The site on the ribosomal processing cysteine protease Prp, from an unclassified Clostridium, posed a problem of mixed chemistry. Its strands and loops set cysteines and small hydrophobic side chains among glutamates, a glutamine and exposed backbone. A binder had to cover the greasy patches without burying polar groups unpaired.

Target sequence: MTTVHIGACAVELKGHADAPRNEQDHDLVCAAISALTCTLAEVVRRAYVAGALLCEPQIKISPGNVCICCAPMANESTVLAAFTFFRCGMEILAESYPGHIQIS

Starting binder, a nanobody (VHH): QVQLVESGGGLVQAGDSLTLSCAASGRTDNIYAMGWFRQHPGKEREFVASIGFKGSRTYYADSVKGRFTISRDDVKNMVYLQMNSLKPEDTAVYYCAAASLVKSKNIAEFVIYWGQGTQVTVSS

Modelled complex:
Amino acid sequence: MTTVHIGACAVELKGHADAPRNEQDHDLVCAAISALTCTLAEVVRRAYVAGALLCEPQIKISPGNVCICCAPMANESTVLAAFTFFRCGMEILAESYPGHIQIS
Amino acid sequence: QVQLVESGGGLVQAGDSLTLSCAASGRTDNIYAMGWFRQHPGKEREFVASIGFKGSRTYYADSVKGRFTISRDDVKNMVYLQMNSLKPEDTAVYYCAAASLVKSKNIAEFVIYWGQGTQVTVSS
Repeated sequence: MTTVHIGACAVELKGHADAPRNEQDHDLVCAAISALTCTLAEVVRRAYVAGALLCEPQIKISPGNVCICCAPMANESTVLAAFTFFRCGMEILAESYPGHIQIS
Repeated sequence: QVQLVESGGGLVQAGDSLTLSCAASGRTDNIYAMGWFRQHPGKEREFVASIGFKGSRTYYADSVKGRFTISRDDVKNMVYLQMNSLKPEDTAVYYCAAASLVKSKNIAEFVIYWGQGTQVTVSS
């Protein structure tokens, strides 16, 4: 079970380290989560390099723990769209794989 | 909460210099950046300059590069905008902004605080 908290420019994911309940679905869900989180982190990193953020973003990605948050400038829309995309992706996964993702 | 107070605005002639100051008070230990935005009459706020508090990185809008310099005093939680070679198109209300990291039980987020603004008028 992965617990997901999502704000406008912030996400926090915590998974538990226990053995998966369904190895095939668990592997698929973990791969999908990793793709979404790594992509979001990369969009945020590129925004920082481009000068679109007010300060250095907080990006911490480790097994069972993901924290990504940033402060985009008021006219920046790419980062906001990426966070919206991330929320939609997590919602789709939560509906498709009940018991694997809880969004708060 | 963070409160921001701007000062140093006024009326100057084209070519003059002016220094804006911004004082931060309240929960200032979590400020990661401060900066300046400006709003021309009838326009949206636009970015002017920012400075990071967890590093030395500064950013400037193209329209002010080489003329404006942002700096900070960590002890006083002050940020300064030195504005040189002022032009009539620099006339605007200048707002101080701060990005503060706020941690709740489940998520860390940046919150942006704004000052009330200070008028800068540059006459030709």

All structures and effects on binding here were a computer model's predictions, and none was measured. Numbering runs sequentially along each chain, not by an antibody scheme. Edited residues belong to the binder, and the residues they touch belong to the target.

## Design 1

R57Y/L101I/I107F changed CDR2 Arg57, which lay against the target's Tyr48, and two CDR3 residues: Leu101, on Gln58, and Ile107, on His5, Ile6, Ala10, Val11 and Glu12. Under these edits, predicted affinity fell sharply from that of the starting design. No reliable pose emerged. A rigid phenyl ring may have been too large for the strand surface under position 107.

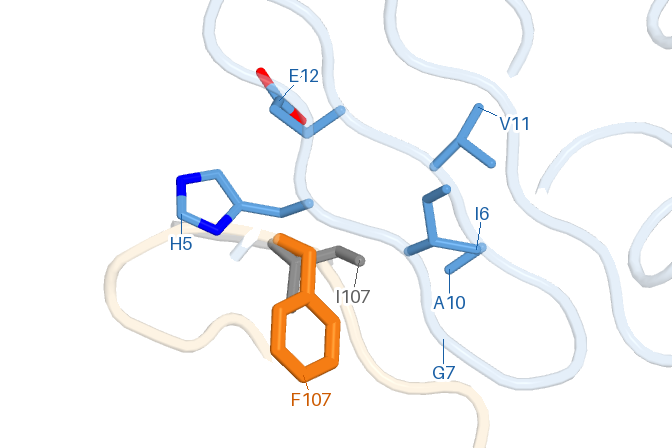
I107F overlaid on the earlier pose near His5, Ala10 and Val11, with the old side chain gray, the new one orange and target residues blue. Each close-up shows one of several predicted models, with close polar atoms joined by dashes; a bond that most other predictions lack is treated as absent in the text.

## Design 2

Y32S/E109D shortened CDR1 Tyr32, which rested on Cys55 and Gln58, and CDR3 Glu109, which rested on Ala10. The design was classed as strongly affinity-reducing in the prediction. Ser32 made no lasting contact, and Asp109 only grazed Cys9, Ala10 and Cys70. Both side chains probably fell short of the surface their predecessors had covered.

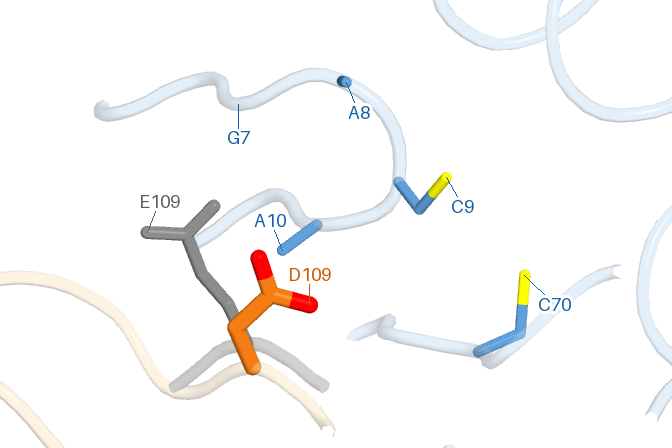
E109D beside the target's Cys9, Ala10 and Cys70.

## Design 3

L101H/N106F put rings in place of Leu101, on Gln58, and Asn106, on His5. With them, recognition of the target was expected to deteriorate severely. The binder could not be placed with confidence, so no contacts explained the loss.

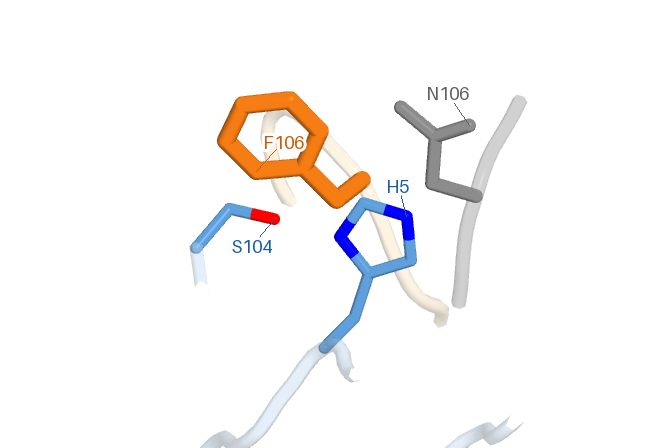
N106F near the target's His5 and Ser104.

## Design 4

L101Q/N106S/F110W altered the same two positions and also Phe110, which covered Cys55, Gln58, Cys69, Cys70 and Ala71. The edits left the modelled hold on the target much looser than the working design's. The pose was uncertain. An indole may have overfilled the cysteine-rich patch, although the two polar substitutions could also have been responsible.

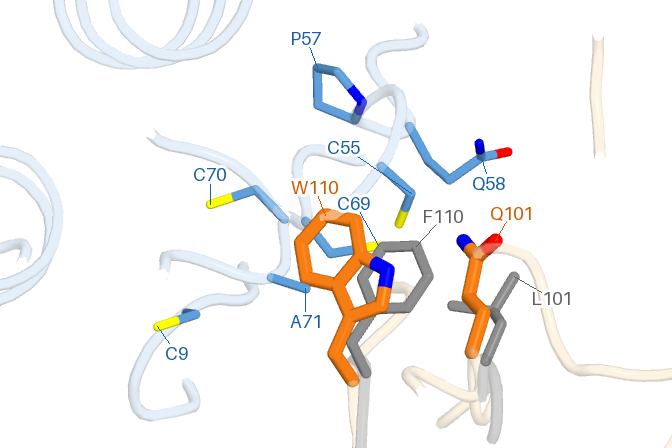
F110W and L101Q overlaid on the earlier pose, by Cys55, Gln58 and Cys69.

## Design 5

I107Q/A108V changed Ile107, on the strands around His5 and Val11, and Ala108, which brushed Ala10, Glu12 and Cys69. Grafting them onto the working design greatly loosened its predicted grip, and no dependable pose remained. Glutamine would have brought an amide onto a partly hydrophobic surface, and valine a branch into possibly tight space.

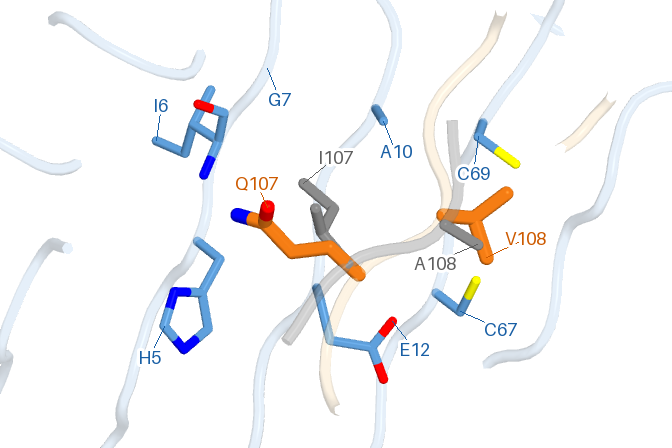
I107Q and A108V overlaid on the earlier pose, near His5, Ala10 and Glu12.

## Design 6

Y32F/A108V/I112L removed the hydroxyl from Tyr32, on Cys55 and Gln58, enlarged the lightly engaged Ala108, and reshaped Ile112, which skimmed Leu54. Under this combination, computed affinity dropped steeply. Although each edit was chemically mild, the model found no convincing pose. A108V had now appeared in two large losses, though never alone.

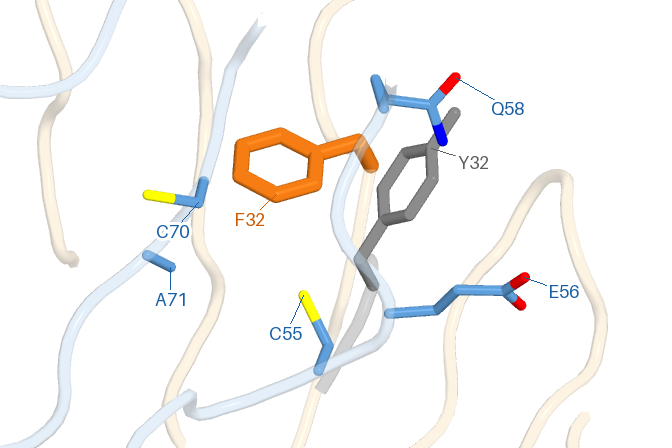
Y32F beside the target's Cys55, Glu56 and Gln58.

## Design 7

N106G/I107L removed the side chain of Asn106, on His5, and moved the branch of Ile107, which lay along His5, Ile6, Ala10, Val11 and Glu12. The prediction classed the pair as affinity-enhancing, and this became the working design.

Leu107 packed on His5, Ala10 and Val11, while Gly106 only brushed His5 and Glu12. Elsewhere, the binder's Tyr32 gained hydrogen bonds to the backbone of Glu56 and Pro57, and its Phe37 replaced its Phe47 on Met73. Packing by binder Arg57 on Tyr48 and by binder Tyr59 on Gly51 was lost. A more flexible CDR3 that kept an aliphatic anchor may have let the whole nanobody settle differently.

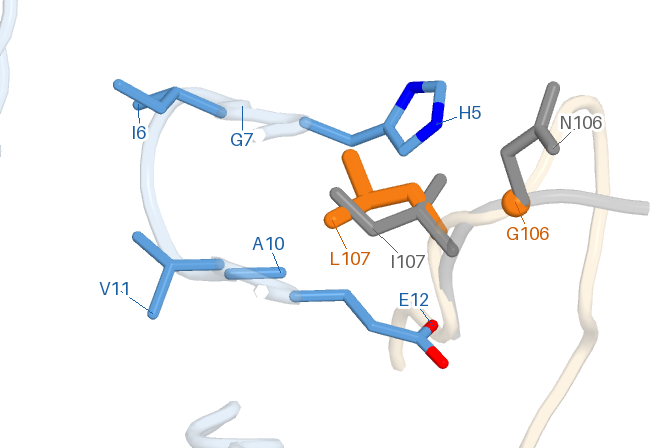
I107L and N106G beside the target's His5, Ala10, Val11 and Glu12.

## Design 8

R57K/A99P/F110Y changed Arg57, now in a salt bridge with Glu56, along with Ala99, on Cys55, and Phe110, on Cys55, Cys69, Cys70 and Ala71. Recognition was predicted to deteriorate badly.

Tyr110 kept that packing and added hydrogen bonds to Gln58 and the Glu56 backbone, and Pro99 stayed on Cys55. However, Lys57 merely skimmed Tyr48 and Val49, and the binder's Tyr32 lost its backbone partners. The new hydroxyl may have competed with Tyr32, exchanging hydrogen bonds while the salt bridge disappeared.

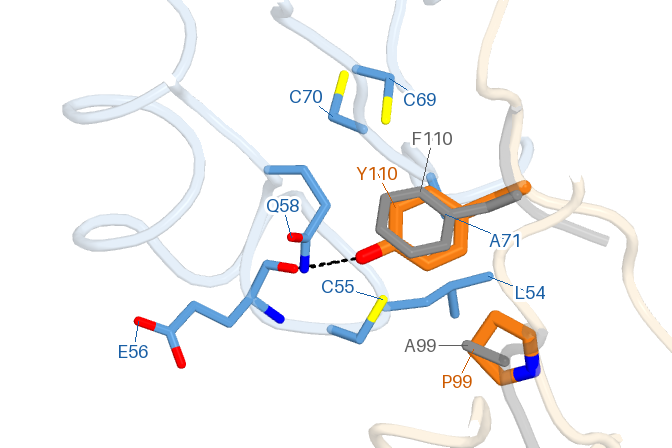
F110Y and A99P near the target's Cys55, Glu56, Gln58 and Cys69.

## Design 9

Y32K/A108L replaced Tyr32, which packed on Cys55, Glu56 and Gln58 and bonded to the loop backbone, and Ala108, which lightly touched Ala10, Glu12, Gln58, Cys67 and Cys69. The edits left the predicted hold looser. Leu108 packed on Cys67 and Cys69, but Lys32 found no stable partner, and the salt bridge from binder Arg57 was lost. The added packing apparently did not repay these losses.

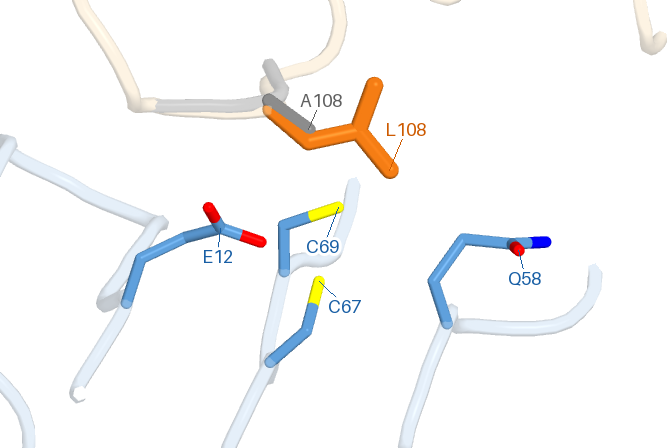
A108L beside the target's Glu12, Gln58, Cys67 and Cys69.

## Design 10

Y32N/Y59Q/F110L removed three aromatic rings: Tyr32 on the Cys55 loop, Tyr59 on Tyr48, and Phe110 on the cysteine patch. Grafting them in weakened the modelled grip a great deal. Asn32 just reached Glu56, Gln59 just reached Tyr48, and Leu110 kept Cys69 and Cys70 but gave up Cys55 and Ala71. The smaller side chains probably could not replace broad ring faces.

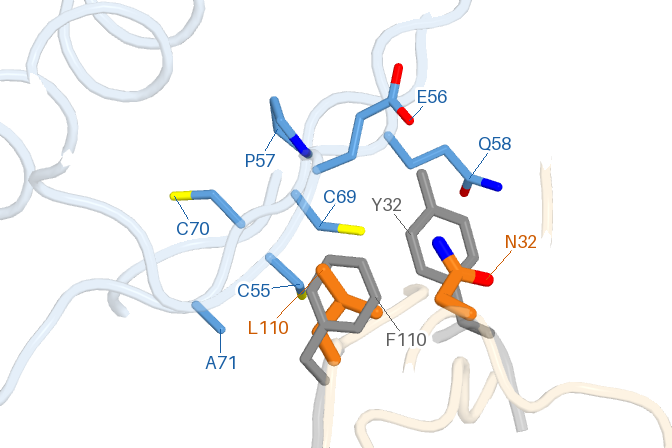
F110L and Y32N near the target's Cys55, Glu56, Cys69 and Cys70.

## Design 11

Y32L/G55N exchanged Tyr32, with its packing and hydrogen bonds on the Cys55 loop, and CDR2 Gly55, which had no regular contact. Under these edits, predicted affinity went far down. Leu32 only grazed Cys55 and Gln58, and the binder's Asn55 only grazed Tyr48 and Glu56. The salt bridge to Glu56 also went. Hydrophobicity alone seemed a poor substitute for tyrosine's shape and hydroxyl.

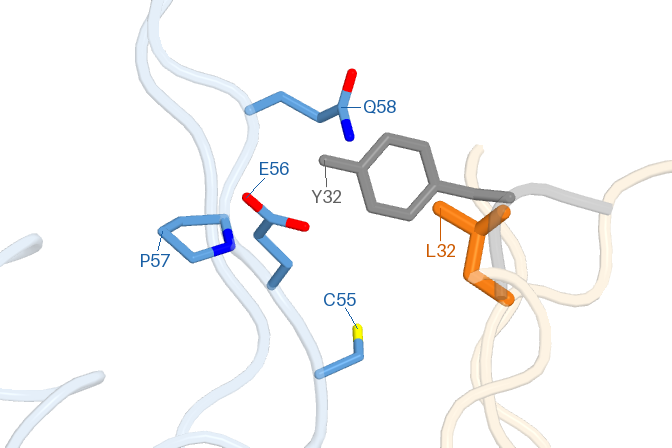
Y32L beside the target's Cys55, Glu56, Pro57 and Gln58.

## Design 12

S50A/G106D/L107V changed Ser50, in light contact with Tyr48; Gly106, near His5 and Glu12; and Leu107, on His5, Ala10 and Val11. The model classed the set as strongly affinity-reducing. The binder adopted a different pose, with Asp106 and Val107 off the target and Ala50 brushing Cys88. Repulsion between aspartate and Glu12, or valine's shorter reach, may have dislodged CDR3.

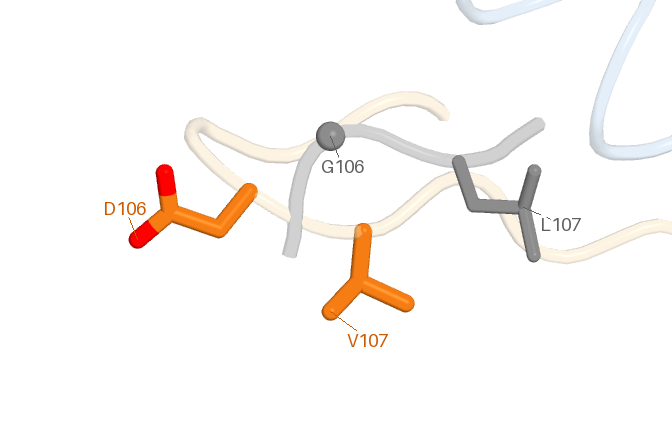
L107V and G106D, with the earlier binder overlaid on the new pose and no target residue near enough to draw.

## Design 13

Y32L/G52H again replaced Tyr32 on the Cys55 loop, this time together with CDR2 Gly52, which made no lasting contact. Recognition was expected to deteriorate. His52 packed on Tyr48 and Cys55 and hydrogen-bonded to the backbone of Leu54, while Leu32 only skimmed Gln58. The loss was milder than in design 11, suggesting that histidine may have partly compensated for the missing tyrosine.

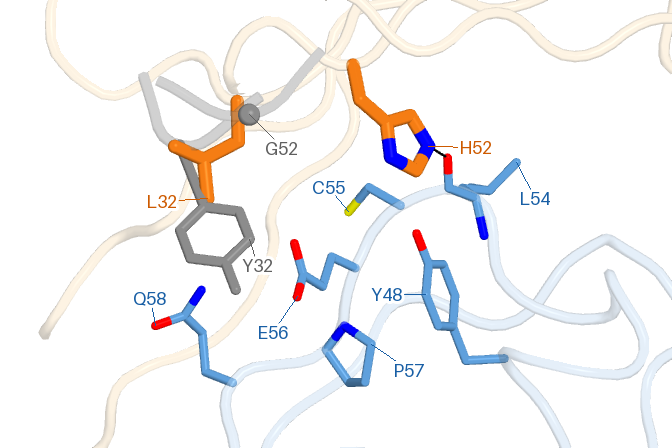
Y32L and G52H near the target's Tyr48, Leu54, Cys55 and Gln58.

## Design 14

Y32W/S50T/L107K enlarged Tyr32, on the Cys55 loop, and Ser50, near Tyr48, and put a charge in place of Leu107, on His5, Ala10 and Val11. The edits left the computed hold far looser, with no trustworthy pose. Burying lysine against alanine and valine would be costly, and tryptophan may not have fitted the tyrosine's space.

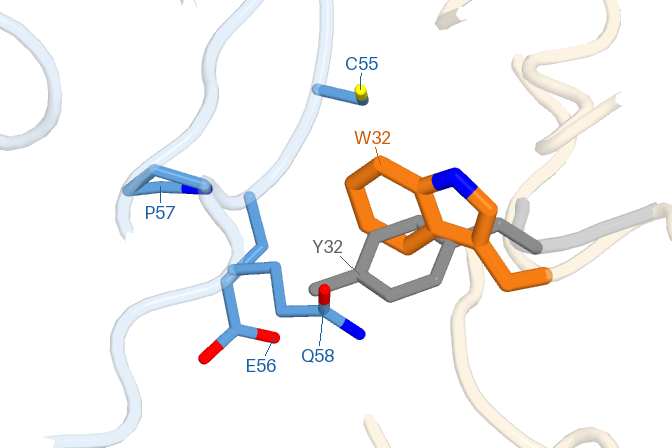
Y32W overlaid on the earlier pose, beside Cys55, Glu56, Pro57 and Gln58.

## Design 15

L101F/L107M changed Leu101, which brushed Gln58 and Cys69, and Leu107, on His5, Ala10 and Val11. Grafting them onto the working design loosened its predicted grip drastically, and the binder had no well-defined placement. Both replacements were hydrophobic, so shape was the likelier problem: a bulky ring at 101 or a flexible, unbranched chain at 107.

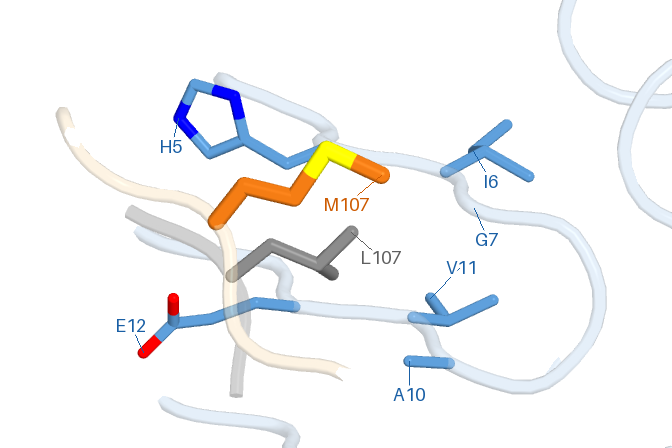
L107M beside the target's His5, Ala10 and Val11.

## Design 16

A33F/L107F/F110L enlarged Ala33, which grazed Cys55, and swapped the side chains of Leu107, on the His5 and Val11 strands, and Phe110, on the cysteine patch. Under these edits, modelled affinity plunged, and no credible pose was found. L107F and F110L each introduced a residue seen in an earlier loss, consistent with the two patches needing different shapes.

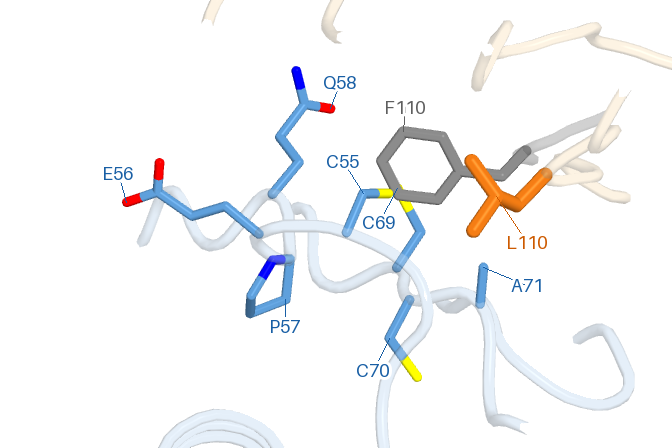
F110L overlaid on the earlier pose, by Cys55, Cys69, Cys70 and Ala71.

## Design 17

N30T/G55N/K105E changed Asn30 and Gly55, neither in regular contact, and Lys105, whose backbone hydrogen-bonded to His5. The prediction classed the set as affinity-enhancing, and it became the working design.

The binder's Asn55 formed a hydrogen bond to Glu56. Thr30 stayed clear of the target, and Glu105 kept the backbone bond despite the charge reversal. The new amide bond was the most visible explanation, though it was not isolated. G55N had also been part of design 11, where Tyr32 was missing.

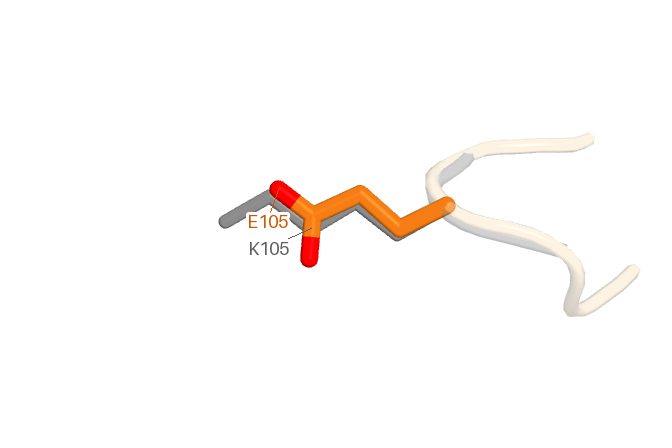
K105E, with no target residue near enough to draw.

## Design 18

G52H/A108L enlarged Gly52, still without a steady partner, and Ala108, lightly touching Ala10, Glu12, Gln58, Cys67 and Cys69. Recognition was predicted to deteriorate sharply, and no reliable pose emerged. Each new residue had packed on the target in an earlier design, so those contacts did not explain the result. Added bulk in both loops at once may have prevented the binder from seating.

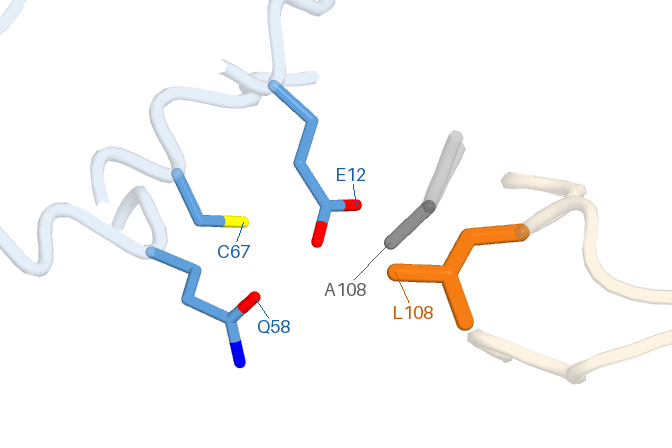
A108L overlaid on the earlier pose, near Glu12, Gln58 and Cys67.

## Design 19

A33G/G52H/I112V trimmed Ala33, which grazed Cys55, enlarged the unengaged Gly52, and shortened Ile112, on Leu54 and Ala71. The edits left the predicted hold tighter and were carried forward.

His52 packed on Tyr48, Leu54 and Cys55 and hydrogen-bonded to the backbone of Leu53 and Leu54. Gly33 brushed Leu54 and Cys55, and Val112 stayed on Leu54. On the binder, Phe47 regained Met73, Tyr59 regained Gly51, and Asn55 bonded to Tyr48. The hydrogen bonds from Tyr32 and the salt bridge from Arg57 were lost, so neither was indispensable. Since G52H had accompanied two losses, the smaller residues at 33 and 112 may have made room for the histidine and the target loop to meet.

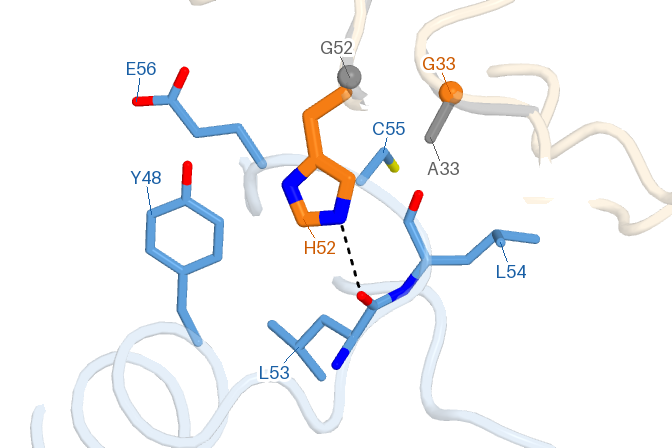
G52H and A33G near Tyr48, Leu53, Leu54 and Cys55, with the earlier binder overlaid on the new pose.

## What the predictions favored

Design 19 was the best overall, with a confidently modelled interface and predicted binding far better than the start. It carried N30T/A33G/G52H/G55N/K105E/N106G/I107L/I112V.

Final sequence: QVQLVESGGGLVQAGDSLTLSCAASGRTDTIYGMGWFRQHPGKEREFVASIHFKNSRTYYADSVKGRFTISRDDVKNMVYLQMNSLKPEDTAVYYCAAASLVKSEGLAEFVVYWGQGTQVTVSS

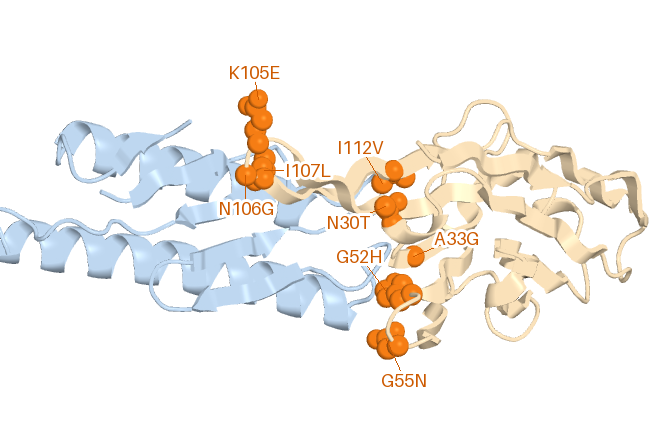
The whole final complex, with the target pale blue, the binder pale orange and side chains that differ from the start shown as orange spheres.

Edits always came in groups, so these preferences were inferred. In CDR3, the predictions favored a branched aliphatic Leu107 on the target's His5, Ala10 and Val11, preceded by a flexible Gly106. They favored the plain aromatic ring of Phe110 over Cys55, Gln58 and Cys69 to Ala71, with Leu101 on Gln58.

The target's Leu54 and Cys55 loop was best served by the binder's Tyr32 and by His52, a ring able to both pack and bond to exposed backbone. Small residues at binder positions 33, 99 and 112 accompanied them. At the edges, the binder's Asn55 offered an amide to Tyr48, and its framework Phe37 and Phe47 covered Met73.

The predictions argued against replacing the binder's Tyr32, Leu101 or Phe110, enlarging its Ala108, or putting aromatic, polar, shorter or unbranched side chains at 107. They favored added bulk at 52 only when nearby side chains were trimmed.